The target is the ribonuclease P protein component from the Terrabacteria group, a protein that helps an RNA enzyme mature tRNA. The binder is a nanobody. Both chains are numbered sequentially as shown.

Target: MKKEYRVRKHREFDRIIHAGAKVKTPHYTIYVEKAEGQPHARIGLAVSKKNGNAVTRVRIKRQVRAMVSRHFDGKPRLNLIIVIRPSFSPSQKQGNEEELAKALAQIKDTAIE
Starting nanobody: QVQLQESGGGLVQPGGSLRLSCAASGTTLSTNTMGWYRQAPGKERELVASISSSGTTMYAESVEGRFTISRDNVKNTLYLQMNSLKPEDTAMYYCRDYTTKSWGQGTQVTVSS

The two are predicted to dock like this:
């Protein structure tokens, strides 16, 4: 996932979480905000400290970024914050990816309209 | 020919509840992504809630925790349970089938003392 597509500032995370529409799945909570003034999507990831130590959380972020890159083209003008819930297990790769892909498809279908 | 018919709107006091229904014909709701939108006078139509074919739900922040989207596959009907209604929930509510790109005609919800 290209650096320009990342939400990095703490203030942006807080704004999107408070204002955005919410999608809940068993292992993710995804906040979605329309962003009419930007050329492409911006995506931030948050991993709960309950998911493990810093090394584990970095590995989880890498797995999820790869899945986002495969299933979300970045063209919609949206801000997304993907919160990986404590129930997430990195060993469940296929299930994790299918769950995320379905949520992203729903977001693309509903938030762009 | 897809037809979506909303019902269940009306006049209700703040704090009250309503259940909206959207009966579908010419399409099968269980396989479609469906949603509820609303439009208040002088405002743009906005997403209220959506439900995917897999049952994943999405809610606008303004209604999260108060409204519940669901469907009955036997009756081929989409529902919106609206609790703790506020004056700002006053709007025309529309059923949307994202798969067939169909809209209902709407049902009026008025929250007033």
């Amino acid at each position: 996932m290209k650096k320009e597509y990342r939400v990095r500032k703490h203030r942006e995370f807080d704004r999107i979480i408070h204002a955005g529409a919410k999608v809940k799945t068993p292992h993710y909570t995804i906040y979605v905000e329309k962003a009419e003034g930007q050329p492409h999507a911006r995506i931030g990831l948050a991993v709960s400290k309950k998911n493990g130590n810093a090394v584990t959380r970095v590995r989880i972020k890498r797995q999820v970024r790869a899945m986002v890159s495969r299933h979300f083209d970045g063209k919609p003008r949206l801000n997304l914050i993907i919160v990986i819930r404590p129930s997430f297990s990195p060993s469940q790769k296929q299930g994790n990816e299918e769950e995320l892909a379905k949520a992203l498809a729903q977001i693309k279908d509903t938030a762009i309209e | 020919q897809v037809q979506l018919q909303e019902s269940g709107g009306g006049l209700v006091q703040p704090g009250g509840s309503l259940r909206l229904s959207c009966a579908a014909s010419g399409t099968t709701l269980s396989t479609n992504t469906m949603g509820w939108y609303r439009q208040a006078p002088g405002k743009e139509r906005e997403l209220v809630a959506s439900i995917s074919s897999s049952g994943t739900t999405m809610y606008a922040e303004s209604v999260e925790g108060r409204f519940t989207i669901s469907r009955d596959n036997v009756k081929n009907t989409l529902y919106l349970q609206m609790n703790s209604l506020k004056p700002e929930d006053t709007a025309m509510y529309y059923c949307r089938d994202y798969t067939t790109k169909s809209w209902g005609q709407g049902t009026q919800v008025t929250v007033s003392s």

How does the starting design sit? Its CDR2 lies across target strand residues 21-25 and helix residues Q106 and I107. M58 fills a greasy patch of A21, V23, V32 and I107; Y59 pairs with K22 backbone to backbone; S50 and the backbone of T56 hydrogen-bond to Q106. In CDR3, R96 forms a salt bridge with the target's E113, and Y98 packs against D109, T110 and E113. From the framework, Y37 hydrogen-bonds to the backbone of T110, and E64 pairs with K22 and K24. Every structure and every binding outcome described here is the output of a structure prediction model, not a laboratory measurement.

This design is the first reference, and each step is compared with the reference of the moment.

### Step 1: S52Y/R96N

Is the S52Y/R96N variant predicted to strengthen or weaken binding to the target? Predicted to weaken it, by a large margin, so the reference stays. In CDR2, S52 packs on Q106; in CDR3, R96 pairs with E113. With tyrosine and asparagine there, the model finds no placement it trusts. Neutral asparagine cannot keep the salt bridge, which may contribute, but the two substitutions are not separated.

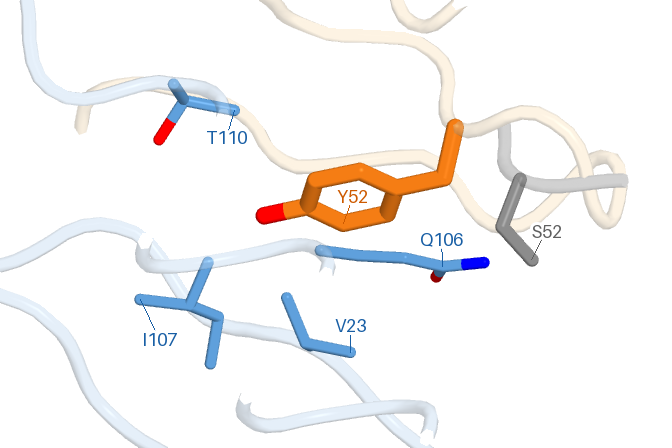
Close-up of S52Y with target residues V23, Q106, I107 and T110; the old side chain is gray, the new one orange and the target blue. Each close-up shows one of several predicted models, with close polar atoms joined by dashes; the text counts only contacts that most of the models share.

### Step 2: S50M

Is S50M deleterious to binding of the target? Yes, strongly so by prediction, and the reference is kept. S50, in CDR2, hydrogen-bonds to Q106 and packs on T110. With methionine the model settles on no reliable pose. A likely reason is that methionine's nonpolar side chain cannot replace serine's hydrogen bond to Q106.

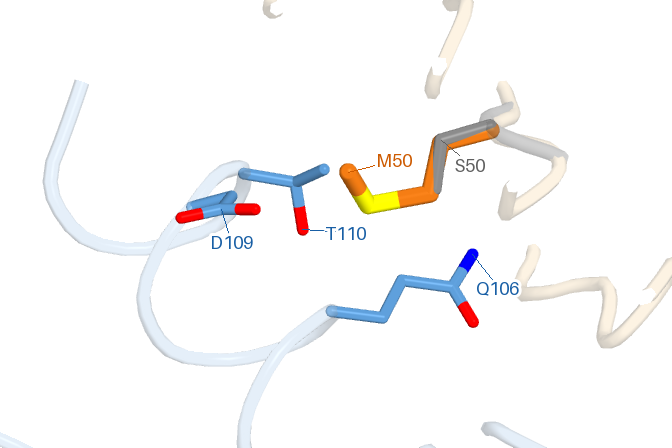
Close-up of S50M, laid onto the earlier design's pose, with target residues Q106, D109 and T110.

### Step 3: S54E

Does S54E compromise binding relative to the reference? No, it's a predicted improvement, and S54E is carried forward. S54, in CDR2, only grazes the target's K102. Glutamate packs against that lysine and forms a salt bridge with it. Opposite charges attract, which probably accounts for the gain.

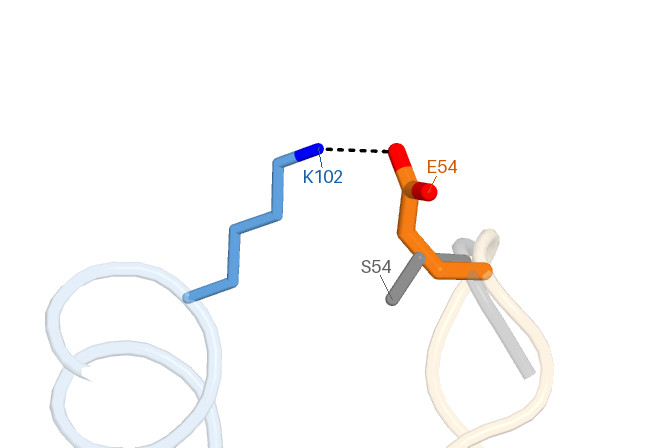
Close-up of S54E with target residue K102.

### Step 4: S30R/E54S

Is the S30R/E54S variant predicted to strengthen or weaken binding? Predicted to weaken it, so E54 stays in the reference. E54S undoes the previous substitution, and both the packing and the salt bridge with K102 go. R30, in CDR1, makes no steady contact with the target, just like S30 before it. T56 gains packing on Q106. Losing the charge pair is the likelier cause, though the pair was tested together.

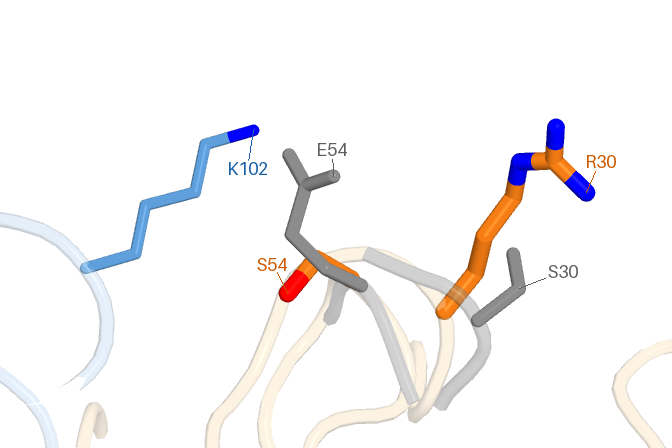
Close-up of E54S and S30R with target residue K102.

### Step 5: S52R/T57P

Is S52R/T57P deleterious to binding of the target? Yes, severely so by prediction, and the reference is unchanged. Both positions are in CDR2: S52 lightly touches Q106, and T57 brushes K22, V23, K24 and Q106. No dependable pose emerges for the variant. Proline stiffens a backbone and may disturb the loop, but this pair cannot show which substitution does the harm.

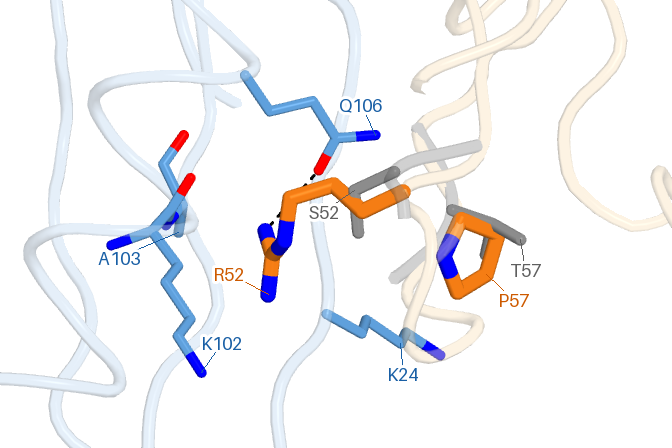
Close-up of S52R and T57P with target residues K24, K102, A103 and Q106.

### Step 6: E54S/T56G

Does E54S/T56G compromise binding relative to the reference? Yes, the predicted loss is large, and the reference holds. E54 gives up its contact with K102, while T56, also in CDR2, has been hydrogen-bonding to Q106 through its backbone. The model no longer places the variant with confidence. Glycine makes a backbone more flexible, which may weaken that contact, but its share of the loss is not isolated.

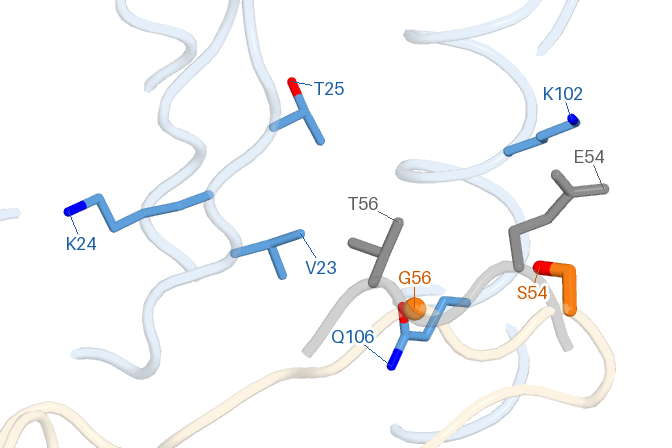
Close-up of T56G and E54S with target residues V23, K24, T25, K102 and Q106.

### Step 7: I51D/T56V

Is the I51D/T56V variant predicted to strengthen or weaken binding? Predicted to weaken it greatly, leaving the reference in place. Yet the contacts look fuller. V56 keeps its backbone hydrogen bond to Q106 and adds packing on K102 and Q106; S52 and E64 gain polar contacts with Q106 and K24. Residue 51, in CDR2, barely meets Q106 either way. The contacts do not explain the drop; swapping a greasy residue for a charged one at 51 may upset the binder itself.

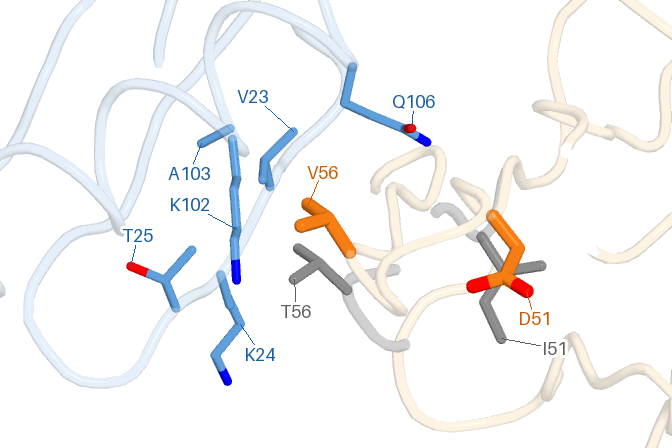
Close-up of T56V and I51D with target residues V23, K24, T25, K102, A103 and Q106.

### Step 8: T28L/Y98F

Is T28L/Y98F deleterious to binding of the target? Yes, it is predicted to be, and the reference remains. Residue 28, in CDR1, has no steady contact before or after. In CDR3, F98 still packs on T110 and E113 but loses D109. Y37's hydrogen bond to T110 and E54's salt bridge with K102 disappear too, while T56 gains packing on Q106. Phenylalanine lacks tyrosine's polar hydroxyl, perhaps a poorer fit beside charged D109.

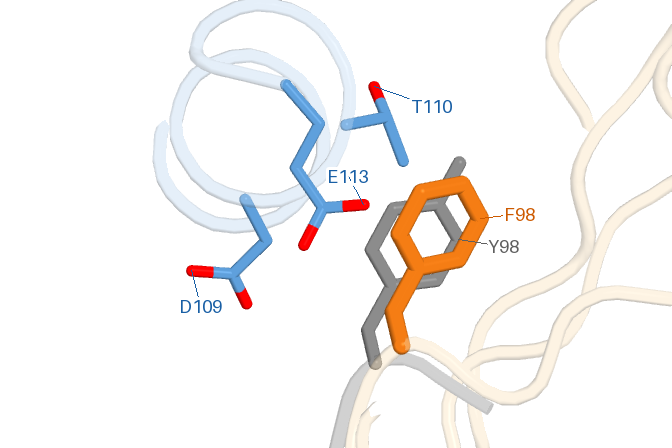
Close-up of Y98F with target residues D109, T110 and E113.

### Step 9: S52T/E54D

Does S52T/E54D compromise binding relative to the reference? Yes, by prediction it does, so neither substitution is kept. T52 packs more firmly on Q106 than S52 did. D54 keeps the salt bridge with K102 but loses the packing. Aspartate is shorter than glutamate, which may explain the lost packing, though the result belongs to the pair.

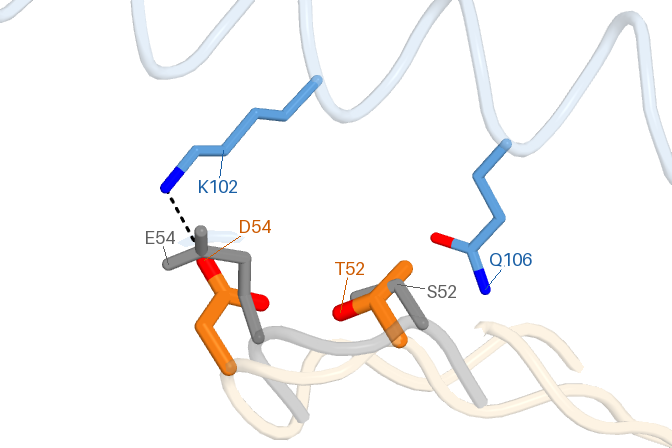
Close-up of E54D and S52T with target residues K102 and Q106.

### Step 10: T57L/Y59W

Is the T57L/Y59W variant predicted to strengthen or weaken binding? Predicted to strengthen it, so both substitutions enter the reference. L57 makes the same light contacts as T57. W59, also in CDR2, keeps the backbone pairing with K22 and adds packing on it. E61 gains a backbone pairing with G20, while E44 comes near the like-charged E36. Tryptophan's larger aromatic surface may help, but the gain cannot be assigned to either substitution.

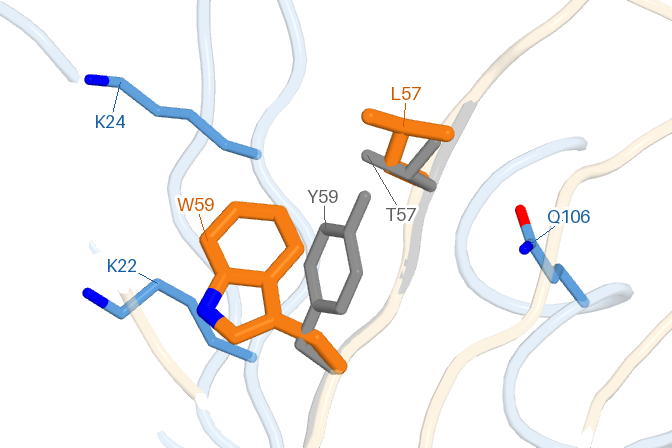
Close-up of T57L and Y59W with target residues K22, K24 and Q106.

### Step 11: S52R

Is S52R deleterious to binding of the target? Yes, strongly so by prediction, and serine stays at 52. This happens even though R52 packs on A105 and Q106, T33 gains a hydrogen bond to D109, and S50 and T56 gain contacts with Q106. The contact list does not account for the loss. One possibility is that a bulky positive charge is unwelcome on a face that also carries K102.

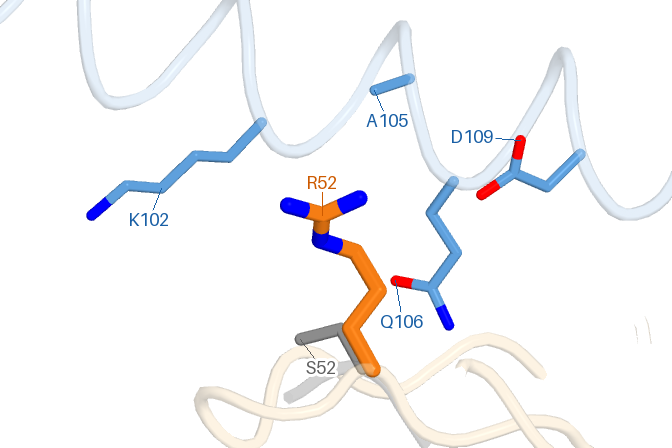
Close-up of S52R with target residues K102, A105, Q106 and D109.

### Step 12: S50T/S52A

Does S50T/S52A compromise binding relative to the reference? Yes, it is predicted to, and both serines remain. T50 retains the hydrogen bond to Q106 and adds packing on T110; A52 touches Q106 as lightly as S52 did. Nothing in these contacts explains the decline. Alanine does lack serine's hydroxyl, but the pair leaves its importance open.

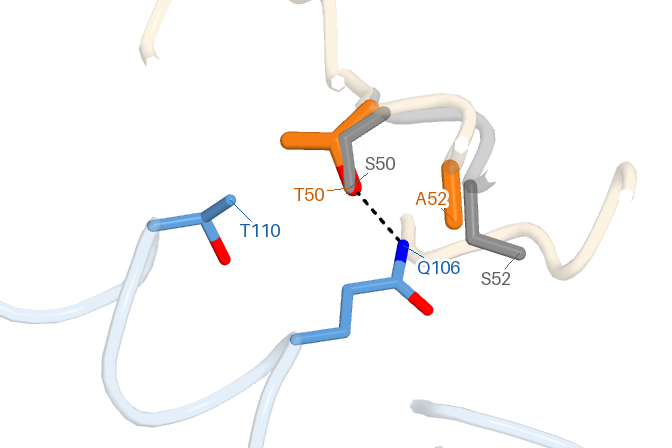
Close-up of S50T and S52A with target residues Q106 and T110.

### Step 13: W59Y/Y98N

Is the W59Y/Y98N variant predicted to strengthen or weaken binding? Predicted to strengthen it, and both substitutions join the reference. Y59 gives up packing on K22 but keeps the backbone pairing. N98 still packs on D109, though not on T110. R96 loses its salt bridge with E113 and Y37 its packing there; in exchange, Y37 and R45 pack on I112, and E44 pairs with K34. These framework gains may outweigh the losses, but the two substitutions share the credit.

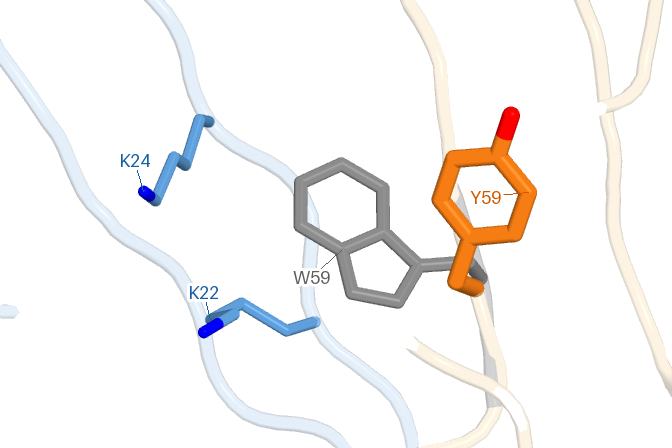
Close-up of W59Y with target residues K22 and K24.

### Step 14: S50E/Y59G

Is S50E/Y59G deleterious to binding of the target? Yes, severely so by prediction, and the reference stands. E50 hydrogen-bonds to Q106 and T110 and packs on T110, while G59 keeps the backbone pairing with K22. Elsewhere, S52 loses packing on Q106, M58 on A21 and N98 on D109. Glycine removes the aromatic ring, a plausible part of the trouble, but the new charge at 50 is not tested alone.

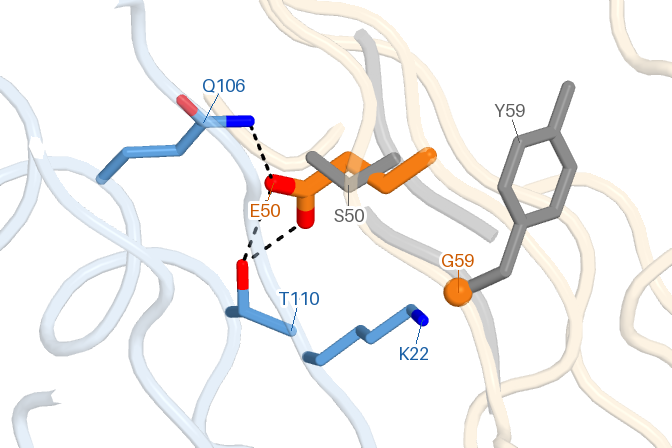
Close-up of S50E and Y59G with target residues K22, Q106 and T110.

### Step 15: M58L

Does M58L compromise binding relative to the reference? Yes, by prediction, so methionine stays. M58, in CDR2, packs on A21, V23, V32, I107 and T110. L58 reaches only A21 and V23, and E61 loses packing on K22. Both side chains are greasy, so methionine's greater length is the likely difference.

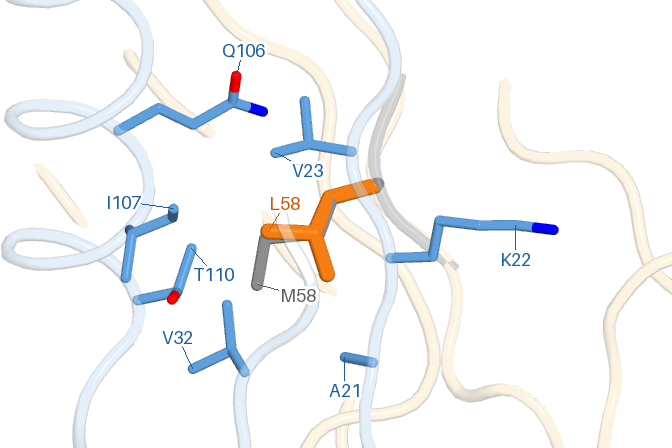
Close-up of M58L with target residues A21, K22, V23, V32, Q106, I107 and T110.

### Step 16: Y59F

Is the Y59F variant predicted to strengthen or weaken binding? Neither; predicted binding stays about the same, and the reference keeps Y59. F59 preserves the backbone pairing with K22, and N98 gains packing on T110. The two residues differ only by a hydroxyl, which seems to matter little here.

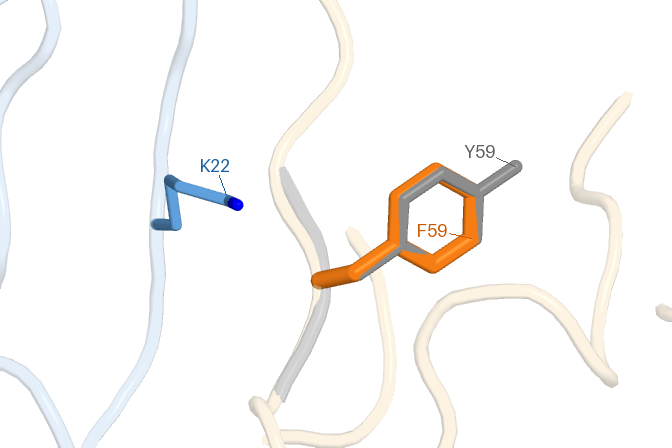
Close-up of Y59F with target residue K22.

### Step 17: S50D/M58S

Is S50D/M58S deleterious to binding of the target? Yes, strongly so by prediction, and the reference is retained. D50 hydrogen-bonds to Q106 and T110 and packs on T110, but S58 keeps only V23 from the whole greasy patch. Packing by S52 on Q106 and E61 on K22 also goes. Small, polar serine is a poor stand-in for methionine, though D50 may share the blame.

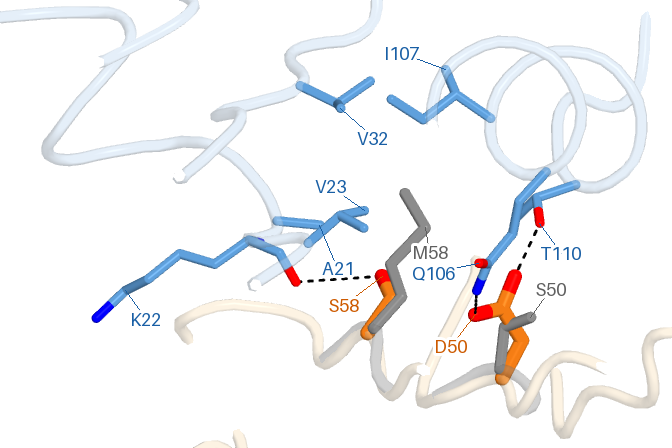
Close-up of M58S and S50D with target residues A21, K22, V23, V32, Q106, I107 and T110.

### Step 18: T31Y/T56L

Does T31Y/T56L compromise binding relative to the reference? No, it roughly matches it by prediction, and the reference is left as it is. Y31, in CDR1, finds no steady contact, as T31 did. L56 keeps the backbone hydrogen bond to Q106 and packs on V23, T25, A103 and Q106; T33 gains packing on D109. The added greasy contact apparently brings no clear net benefit.

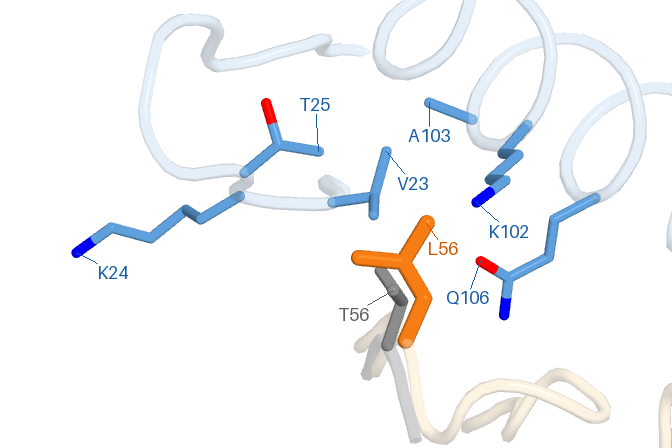
Close-up of T56L with target residues V23, K24, T25, K102, A103 and Q106.

### Which design comes out on top?

The best is the reference from step 13. It differs from the start by S54E, T57L and Y98N, and its predicted binding is far stronger.

Final nanobody: QVQLQESGGGLVQPGGSLRLSCAASGTTLSTNTMGWYRQAPGKERELVASISSEGTLMYAESVEGRFTISRDNVKNTLYLQMNSLKPEDTAMYYCRDNTTKSWGQGTQVTVSS

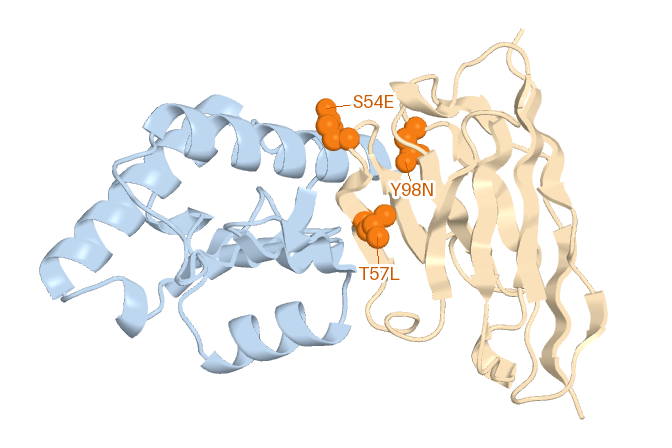
The whole final complex, with the target pale blue, the binder pale orange, and the side chains that differ from the start shown as orange spheres.

### What does this target want from a binder?

The predictions favor a CDR2 that lies along K22 and Q106. Position 58 wants a long, greasy side chain for the pocket of A21, V23, V32, I107 and T110; leucine does worse. Position 50 favors serine, which hydrogen-bonds to Q106: methionine fails alone, and threonine, glutamate and aspartate appear only in losing pairs. Position 52 also favors small serine, and arginine there is clearly to be avoided.

Position 54 wants glutamate to meet the positive K102. In the final model it still packs there, although the salt bridge is no longer seen. Position 59 tolerates tyrosine or phenylalanine while its backbone pairs with K22, and tryptophan also appears in a winning pair. At 56, leucine looks tolerable; glycine is suspect, but never tested alone.

Near the target's end, asparagine at 98 sits beside D109, while Y37, R45, R96 and W103 gather around I112. Leucine at 57 and asparagine at 98 each arrive in a winning pair, so their individual worth remains uncertain. More contacts alone are no guarantee: several variants gain them and are still predicted to bind less well.